The starting design is a 124-residue nanobody set against a DUF1795 domain-containing protein from Planctomycetia.

Target sequence: MNSPILSPLQLGDGDLFGMALLEPGLTSDLSTWTVTIHKHGLLTQTVLVRQPPRYDDQLVVLRQSVPRERIDGLKQIVLEEDLLTFGAFPTLYATDQEQTRLVIHLFGQRVTIDAYGPYFTVECGGSDEDKAKARRYCRLWEAILELTPFTPYGGLR

Starting nanobody: DVQLVESGGGLVHPGGSLRLSCAASGRTSILYAMGWFRQAPGKDREFVAAIRLRVGLTYYADSVQGRFTISRDNDKNSVYLQMNSLKPEDTAVYYCAAADDIGPVYDEDLYDYWGRGTQVTVSS

The predicted pose of the binder on its target:
């Protein structure tokens, strides 16, 4: 019995936001946990449920409506935190940290931010500037996570 | 404005357990983190544990790792500190703290809201 095939986070037409926890190792585009949010309010989550040992991995797809007001709140965070001009996430020299991705498609622009260990960088980044930049990333991450049925940190909301 | 009220402190023998509670009231929807600090007589206040409210990540000082557990209730207005295997060096006033920003949770300067504290005494 084959395990489900992992795939990269992809934004379709009309998707404004994407969020992913990426697989560690050489193939950084593959994900076990993704969220997309469409401009009309459809949130789609895909999560690979793994149980030790890896006997019965299952790909779960969830869809739900998100109120317009919450989508407007996400746009406001992007503007307030200047995320469209974010640039590269600060480099972190640590092991065993999560690899994350945010994708923003707003105002004719598409920005992808790959962040290794965003919360570890908030705590232990190399400079105050690095820590502050990590906080800007985490604000959008948390705001999307609050809308998300399964969290990467502890199961179904 | 946010107010924090601690409860659950007391006297316990070494090896015993206590559960501290912190009730938040007011504009609690602006909070990003809550945690516990403690101050023993003659010592500086030190970090004990914290939780990032919106993501559920928990953090502990090395001295309490494995013995203490921070948690929150489902309505998100209260945070608890379960303290097991208590030692005399855990004797302190325990303060609940809360932050309205994302930042380094070990740093007491992150927290702008503080409770009055509750005494924990571990003694024979």
């Amino acid at each position: 019995m084959n395990s489900p095939i992992l795939s990269p986070l992809q934004l379709g037409d009309g998707d404004l936001f994407g969020m992913a926890l990426l697989e560690p190792g050489l193939t950084s585009d593959l994900s076990t946990w993704t969220v997309t949010i469409h401009k009309h309010g459809l949130l789609t989550q895909t999560v690979l449920v793994r149980q030790p040992p890896r006997y019965d991995d299952q790909l779960v797809v969830l869809r739900q409506s998100v109120p317009r007001e919450r989508i407007d709140g996400l746009k406001q965070i992007v503007l307030e935190e200047d995320l469209l001009t974010f640039g590269a996430f600060p480099t972190l020299y640590a092991t065993d940290q999560e690899q994350t991705r945010l994708v923003i498609h707003l105002f004719g622009q598409r920005v992808t931010i790959d962040a290794y260990g965003p919360y570890f960088t908030v705590e232990c980044g190399g400079s105050d500037e690095d820590k502050a930049k990590a906080r800007r990333y985490c604000r959008l991450w948390e705001a999307i996570l609050e809308l998300t049925p399964f969290t990467p940190y502890g199961g179904l909301r | 404005d946010v107010q924090l009220v601690e409860s659950g402190g007391g006297l316990v023998h070494p090896g015993g357990s206590l559960r501290l509670s912190c009730a938040a009231s007011g504009r609690t929807s602006i909070l990003y983190a809550m945690g516990w600090f403690r101050q023993a007589p003659g010592k500086d206040r030190e970090f004990v544990a914290a939780i990032r409210l919106r993501v559920g990540l928990t953090y502990y000082a090395d001295s309490v790792q494995g013995r203490f557990t921070i948690s929150r209730d489902n309505d998100k207005n209260s945070v608890y500190l379960q303290m097991n295997s208590l030692k005399p060096e855990d004797t302190a006033v325990y303060y609940c703290a809360a932050a309205d920003d994302i930042g380094p949770v070990y740093d007491e300067d992150l927290y702008d809201y503080w409770g009055r504290g509750t005494q924990v005494t571990v003694s024979s």

Numbering runs sequentially along each chain, not by an antibody scheme. The nanobody meets a largely helical surface. In CDR2, Arg52 lies against target Tyr119 and pairs with Glu123, Arg54 pairs with target Glu146, and Val55 and Leu57 cover target Tyr119 and Tyr153. In CDR3, Asp101 forms a salt bridge with target Arg139, Ile102 settles among target Val122, Arg135, Cys138, Arg139 and Glu142, and residues 104 to 106 run past target Glu123.

All structures and outcomes here are computed predictions, plausible but untested by experiment. Each candidate is built on, and compared with, the best design so far, the incumbent.

## Candidate 1: positions 55 and 106

Following Val55→Ala and Tyr106→Lys, the target is predicted to be bound better than by the starting design. Alanine keeps target Tyr119 and Tyr153 but gives up Glu142 and Leu145, while the binder's Arg54 now reaches Glu142. Lys106 only grazes target Glu123, where tyrosine packed, though its charge may suit that acid. Neither substitution can be credited alone; both enter the incumbent.

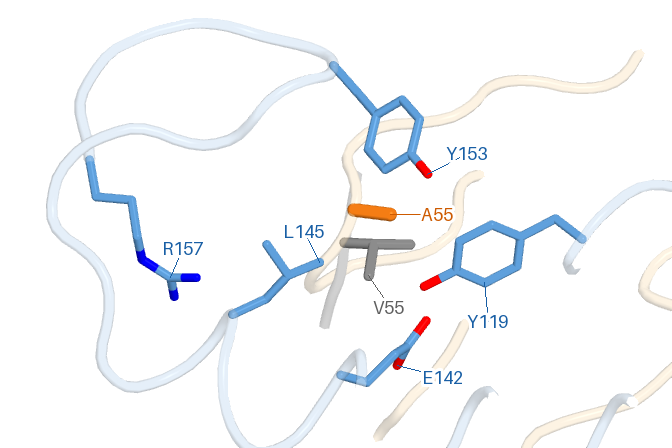
Val55→Ala near target Tyr119, Glu142, Leu145 and Tyr153, with the old side chain gray, the new one orange and target residues blue. The close-ups each come from a single predicted structure, whose polar contacts are dashed; a bond that most other predictions lack is treated as absent in the text.

## Candidate 2: positions 102 and 103

With Ile102→Val and Gly103→Thr, modelled binding is about as strong as the incumbent's. Valine keeps isoleucine's neighbours and adds a backbone hydrogen bond to target Arg135, while threonine, like glycine, hardly meets the target. The site apparently tolerates a shorter branched side chain, but the incumbent stays.

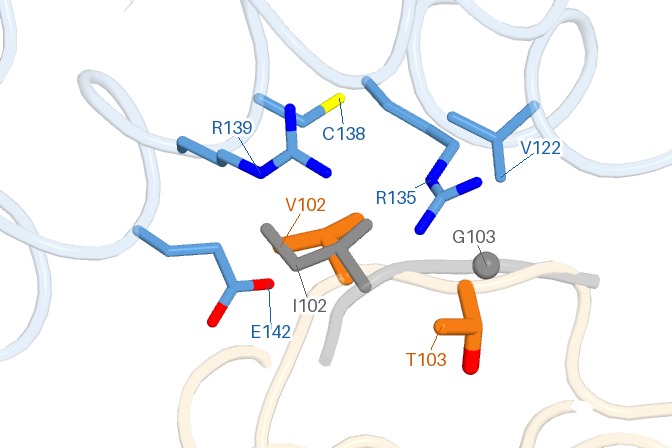
Ile102→Val and Gly103→Thr beside target Val122, Arg135, Cys138 and Arg139.

## Candidate 3: positions 103 and 105

According to the prediction, the Gly103→Arg, Val105→Ser variant binds far worse, with no reliable placement on the target. Arginine may be repelled by nearby target Arg135. Val105 bonded to target Glu123 through its backbone, which serine shares, so any harm there is probably indirect.

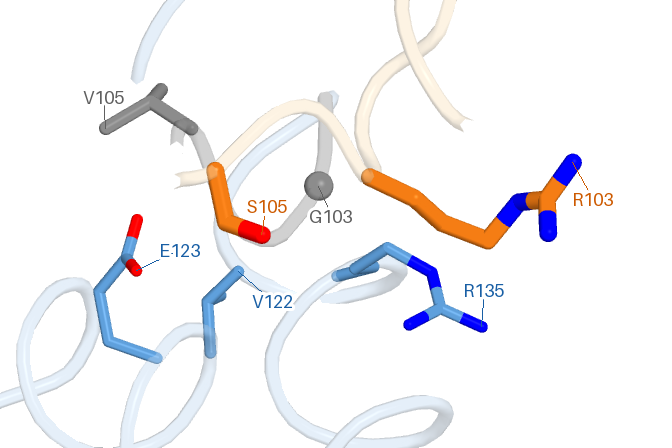
Gly103→Arg and Val105→Ser, overlaid on the earlier pose, near target Val122, Glu123 and Arg135.

## Candidate 4: positions 32, 52 and 105

Once Tyr32→Lys, Arg52→Leu and Val105→Pro are made, the predicted interaction is severely undermined and the pose becomes uncertain. Tyr32, in CDR1, only skimmed target Glu142. The other two plausibly cost more: leucine cannot form a salt bridge with target Glu123, and proline has no backbone NH to donate to it.

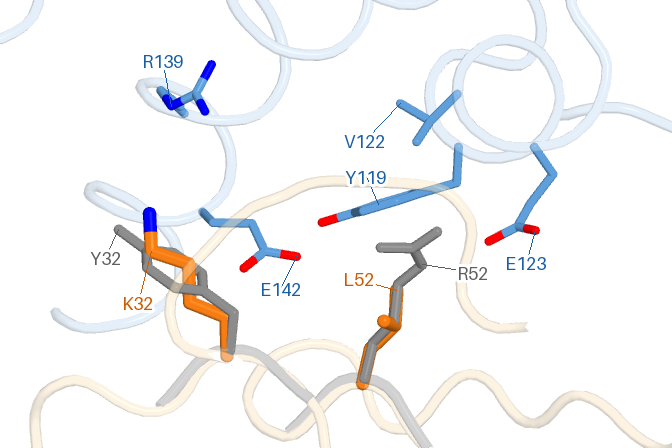
Arg52→Leu and Tyr32→Lys, overlaid on the earlier pose, near target Tyr119, Glu123 and Glu142.

## Candidate 5: positions 52, 101 and 102

The expectation is that Arg52→Glu, Asp101→His and Ile102→Leu greatly weaken binding. No dependable pose emerges. Glu52 would face target Glu123 with a like charge, a likely culprit, though histidine also removes the acid paired with target Arg139 and leucine reshapes a well-surrounded side chain.

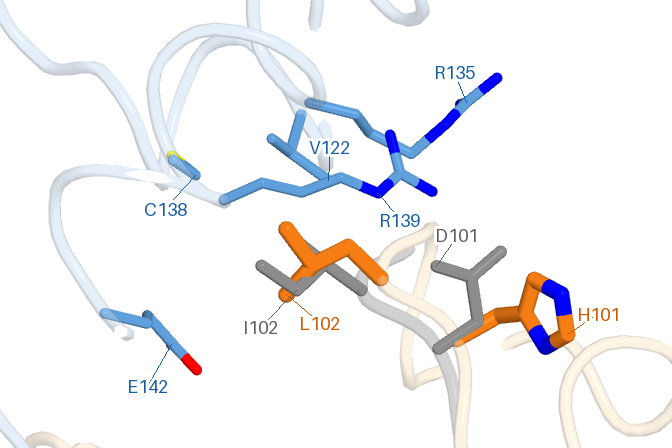
Ile102→Leu and Asp101→His, overlaid on the earlier pose, near target Arg135, Cys138 and Arg139.

## Candidate 6: positions 32, 55 and 107

The computed outcome of Tyr32→Phe, Ala55→Leu and Asp107→Ser is no real change in binding. Phe32 packs against target Arg139 and Glu142, Leu55 recovers target Glu142 and Leu145, and position 107 stays off the interface. Lys106 gains a backbone hydrogen bond to target Glu123, but Asp101 loses its salt bridge. Gains and losses may cancel, and the incumbent stands.

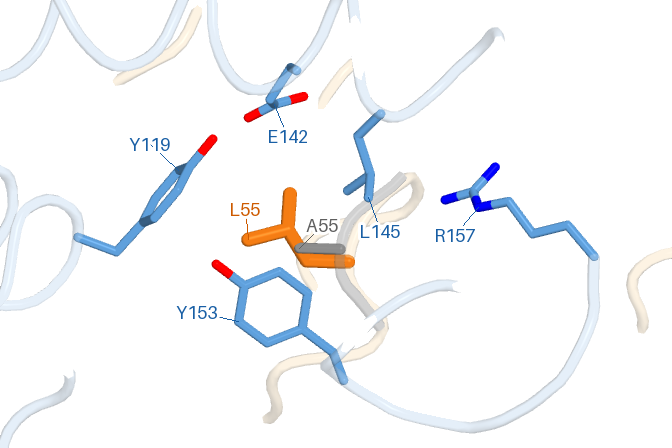
Ala55→Leu among target Tyr119, Glu142, Leu145 and Tyr153.

## Candidate 7: positions 101 and 102

Following Asp101→Gln and Ile102→Phe, the target should be bound about as well as by the incumbent, according to the model. Glutamine abandons target Arg139. Phenylalanine also leaves it but reaches target Tyr119 and Arg135, while Pro104 shifts from target Glu123 to Val122. The salt bridge seems dispensable, at least alongside this ring. Neither substitution is kept.

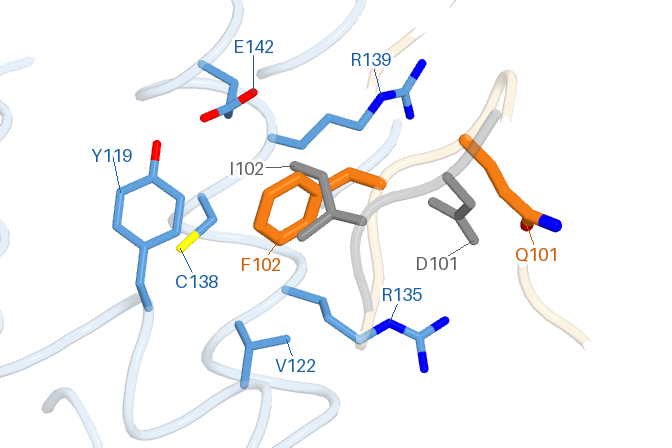
Ile102→Phe and Asp101→Gln near target Tyr119, Val122, Arg135 and Arg139.

## Candidate 8: positions 54, 103 and 109

With Arg54→Ile, Gly103→Met and Asp109→Glu, the binder is predicted to hold more strongly. Isoleucine trades the salt bridge to target Glu146 for packing across Glu142, Leu145 and Glu146, and Pro104 picks up target Val122. Met103 remains marginal and Glu109 makes no lasting contact. Covering the hydrophobic Leu145 is an attractive explanation, though not an isolated one. All three join the incumbent.

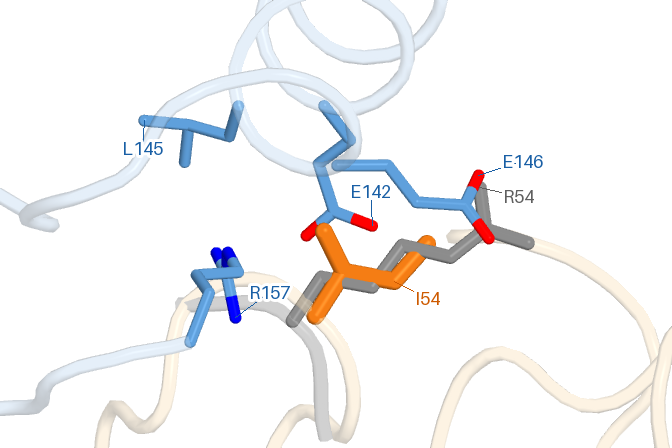
Arg54→Ile beside target Glu142, Leu145 and Glu146.

## Candidate 9: positions 33 and 99

According to the prediction, the Ala33→Ile, Ala99→Ser variant binds much like the incumbent. Neither position engages the target before or after, and Ile102's loss of contact with target Val122 has no evident net cost. The pair is not retained.

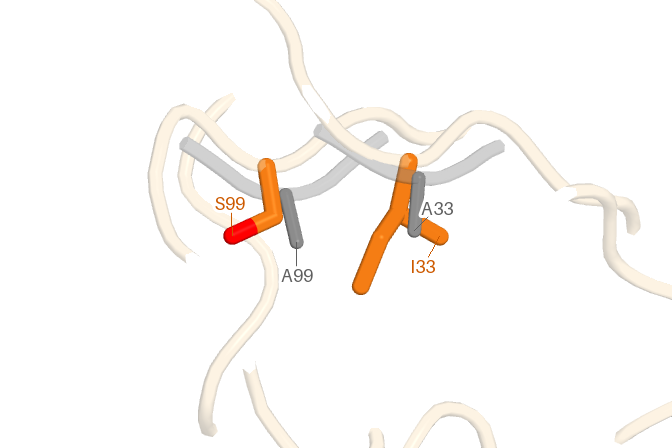
Ala33→Ile and Ala99→Ser, with no target residue close enough to draw.

## Candidate 10: positions 52 and 102

Once Arg52→Lys and Ile102→Met are made, the modelled interaction is badly weakened, leaving no trustworthy pose. Lysine keeps the charge but lacks the flat guanidinium that can lie against target Tyr119 while pairing with Glu123. Charge alone may be insufficient, although flexible methionine could also fit the site around target Cys138 poorly.

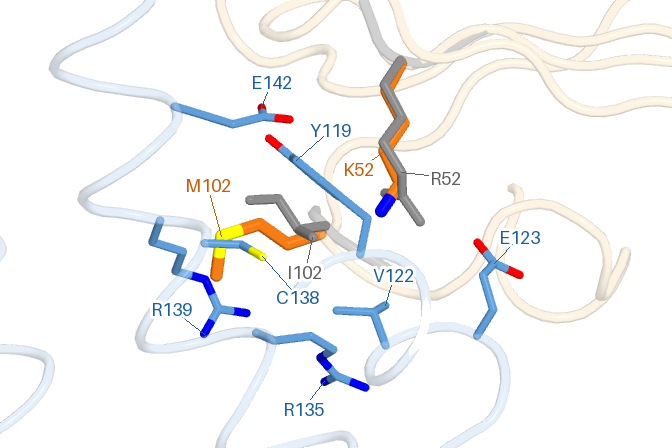
Ile102→Met and Arg52→Lys, overlaid on the earlier pose, near target Tyr119, Glu123 and Cys138.

## Candidate 11: positions 54 and 59

Ile54→Leu and Tyr59→Phe are expected to weaken binding sharply. Leucine touches the same target residues as isoleucine, and Tyr32 gains target Glu142, but Phe59 largely withdraws from target Glu123. The missing hydroxyl, a suitable partner for a carboxylate, may matter, though the contacts hardly explain so large a drop.

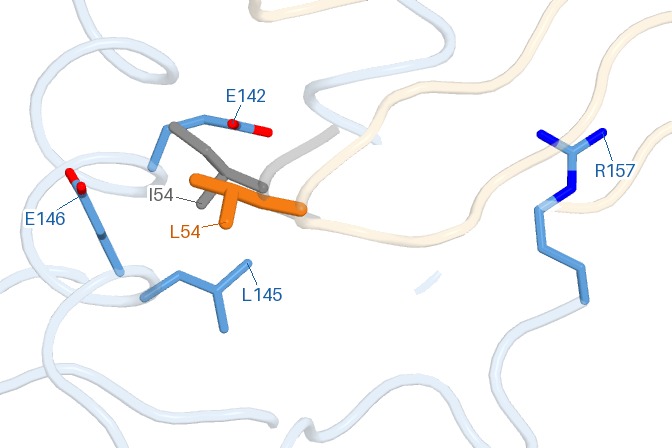
Ile54→Leu beside target Glu142, Leu145 and Glu146.

## Candidate 12: positions 52 and 54

The predicted outcome of Arg52→Phe and Ile54→Asn is a large loss of binding. The nanobody cannot be placed with confidence. Phenylalanine offers target Glu123 no charge, and asparagine brings a polar amide to target Leu145, so either could contribute.

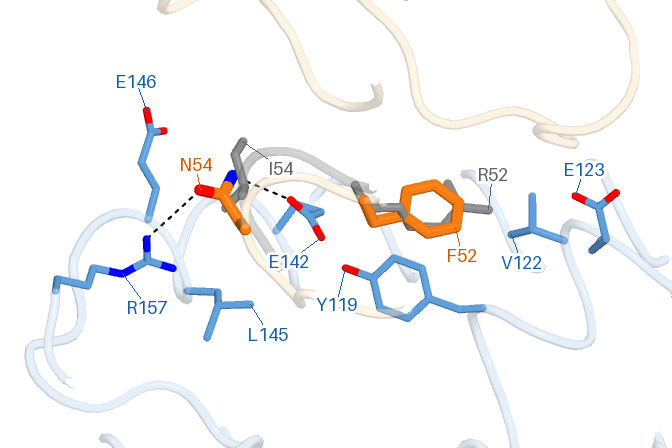
Ile54→Asn and Arg52→Phe near target Tyr119, Glu123, Leu145 and Glu146.

## Candidate 13: positions 52 and 57

Following Arg52→Phe and Leu57→Glu, the target is predicted to be bound far worse, again without a settled pose. Besides removing the salt bridge to target Glu123, this puts a carboxylate where leucine covered target Tyr119 and Tyr153, probably a costly place to bury charge.

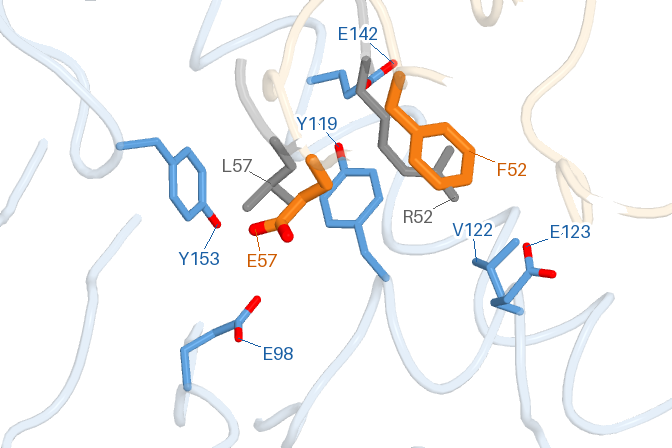
Arg52→Phe and Leu57→Glu near target Glu98, Tyr119, Glu123 and Tyr153.

## Candidate 14: positions 54, 102 and 105

With Ile54→Lys, Ile102→Tyr and Val105→Lys, computed binding is much weaker and the pose is unresolved. Both lysines would sit near target glutamates, yet that does not rescue the design. Phenylalanine was accommodated at 102, so ring size alone seems an unlikely cause; tyrosine's hydroxyl or either lysine may be responsible.

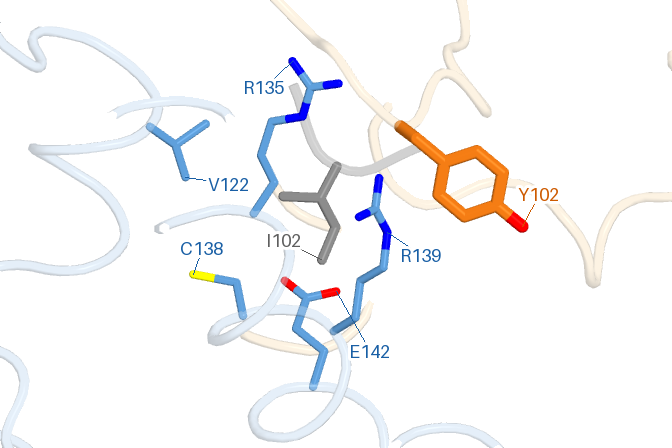
Ile102→Tyr, overlaid on the earlier pose, among target Val122, Arg135, Cys138 and Arg139.

## Candidate 15: positions 52 and 59

According to the prediction, the Arg52→Tyr, Tyr59→Gly variant binds far worse than the incumbent. It finds no convincing pose. Both original side chains met target Glu123, and losing the charge at one position and the whole ring at the other probably leaves that glutamate poorly supported.

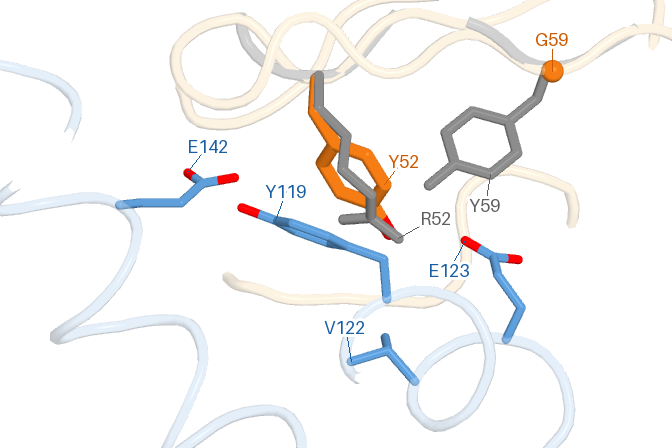
Arg52→Tyr and Tyr59→Gly, overlaid on the earlier pose, near target Tyr119 and Glu123.

## Candidate 16: positions 54, 57 and 101

Once Ile54→Lys, Leu57→Phe and Asp101→Gly are made, the predicted interaction deteriorates severely and no pose is secure. Lysine replaces the branched side chain on target Leu145, phenylalanine may crowd target Tyr119 and Tyr153, and glycine forfeits the incumbent's salt bridges to target Arg135 and Arg139. Their effects cannot be separated.

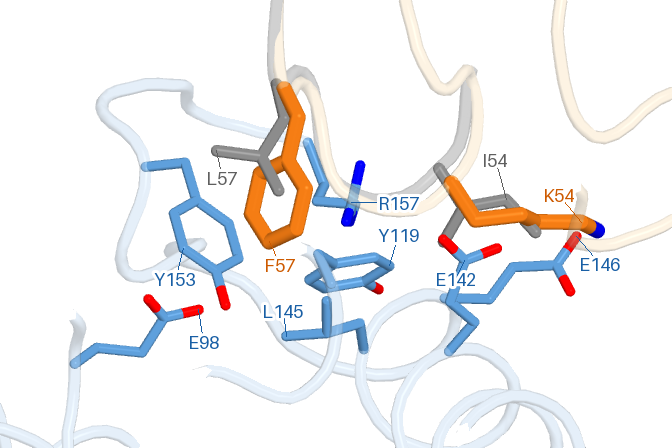
Ile54→Lys and Leu57→Phe, overlaid on the earlier pose, near target Tyr119, Leu145, Glu146 and Tyr153.

## Candidate 17: positions 59, 102 and 104

The expectation is that Tyr59→His, Ile102→Leu and Pro104→Leu weaken binding greatly. His59 only brushes target Glu123, both leucines miss target Val122, and Leu102 packs against target Arg135 without the former backbone hydrogen bond. Asp101 also releases target Arg139. Removing proline's constraint may loosen CDR3, compounding these losses.

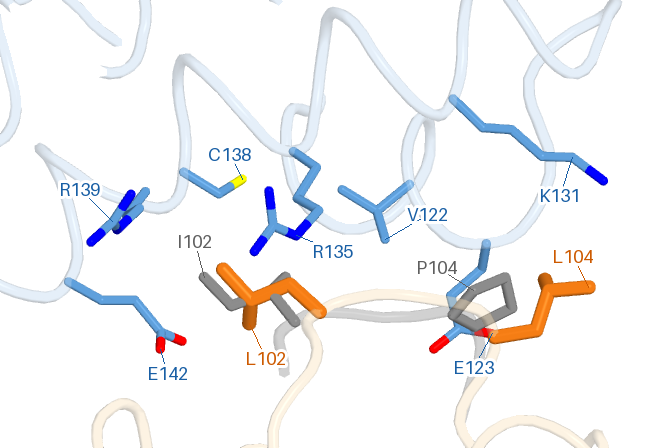
Ile102→Leu and Pro104→Leu near target Val122, Glu123, Arg135 and Arg139.

## Candidate 18: positions 33 and 110

The modelled outcome of Ala33→Ile and Leu110→Asn is a gain in binding. Neither residue steadily touches the target, but Met103 now packs against target Arg135 and Val105 against target Glu123, while Ile102 leaves target Val122. An indirect adjustment of CDR3 seems likely. Ile33 brought no gain alongside Ser99, which suggests a role for Asn110 or the pairing. Both are kept.

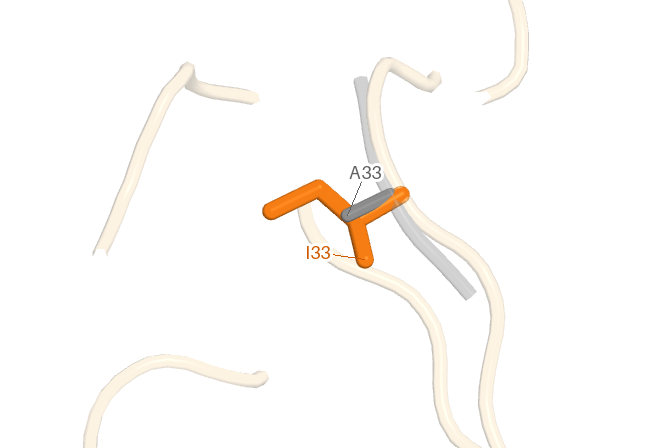
Ala33→Ile, with no target residue close enough to draw.

## The final design and what the target favors

Candidate 18 is the best overall, predicted to bind far better than the start through a confidently modelled interface. It carries Ala33→Ile, Arg54→Ile, Val55→Ala, Gly103→Met, Tyr106→Lys, Asp109→Glu and Leu110→Asn.

Final nanobody: DVQLVESGGGLVHPGGSLRLSCAASGRTSILYIMGWFRQAPGKDREFVAAIRLIAGLTYYADSVQGRFTISRDNDKNSVYLQMNSLKPEDTAVYYCAAADDIMPVKDEENYDYWGRGTQVTVSS

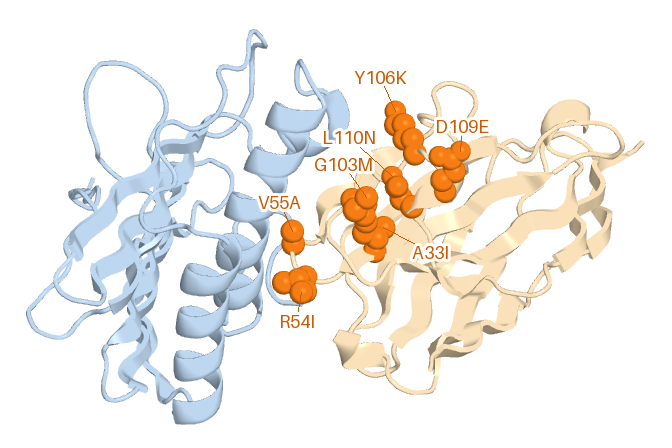
The whole final complex, with the target pale blue, the binder pale orange and side chains that differ from the start as orange spheres.

The predictions favor a binder organized around target Glu123, with Arg52 supplying the salt bridge, Tyr59 and Pro104 packing alongside, and Val105 offering a backbone hydrogen bond. Every candidate replacing Arg52 or Tyr59 fares far worse, though always with other substitutions present.

Over target Leu145, Tyr119 and Tyr153, they favor aliphatic side chains: isoleucine at 54, alanine at 55, where leucine also appears tolerable, and leucine at 57. Position 102 suits isoleucine against target Cys138, Arg139 and Glu142, with valine or phenylalanine apparently acceptable. Met103 can cover target Arg135, while Asp101's salt bridge looks negotiable.

The predictions argue against even lysine at 52, against asparagine or lysine at 54, acid at 57, arginine at 103, and disturbing Pro104 or Val105. Since each of these was tried in combination, they are cautions rather than individually established rules.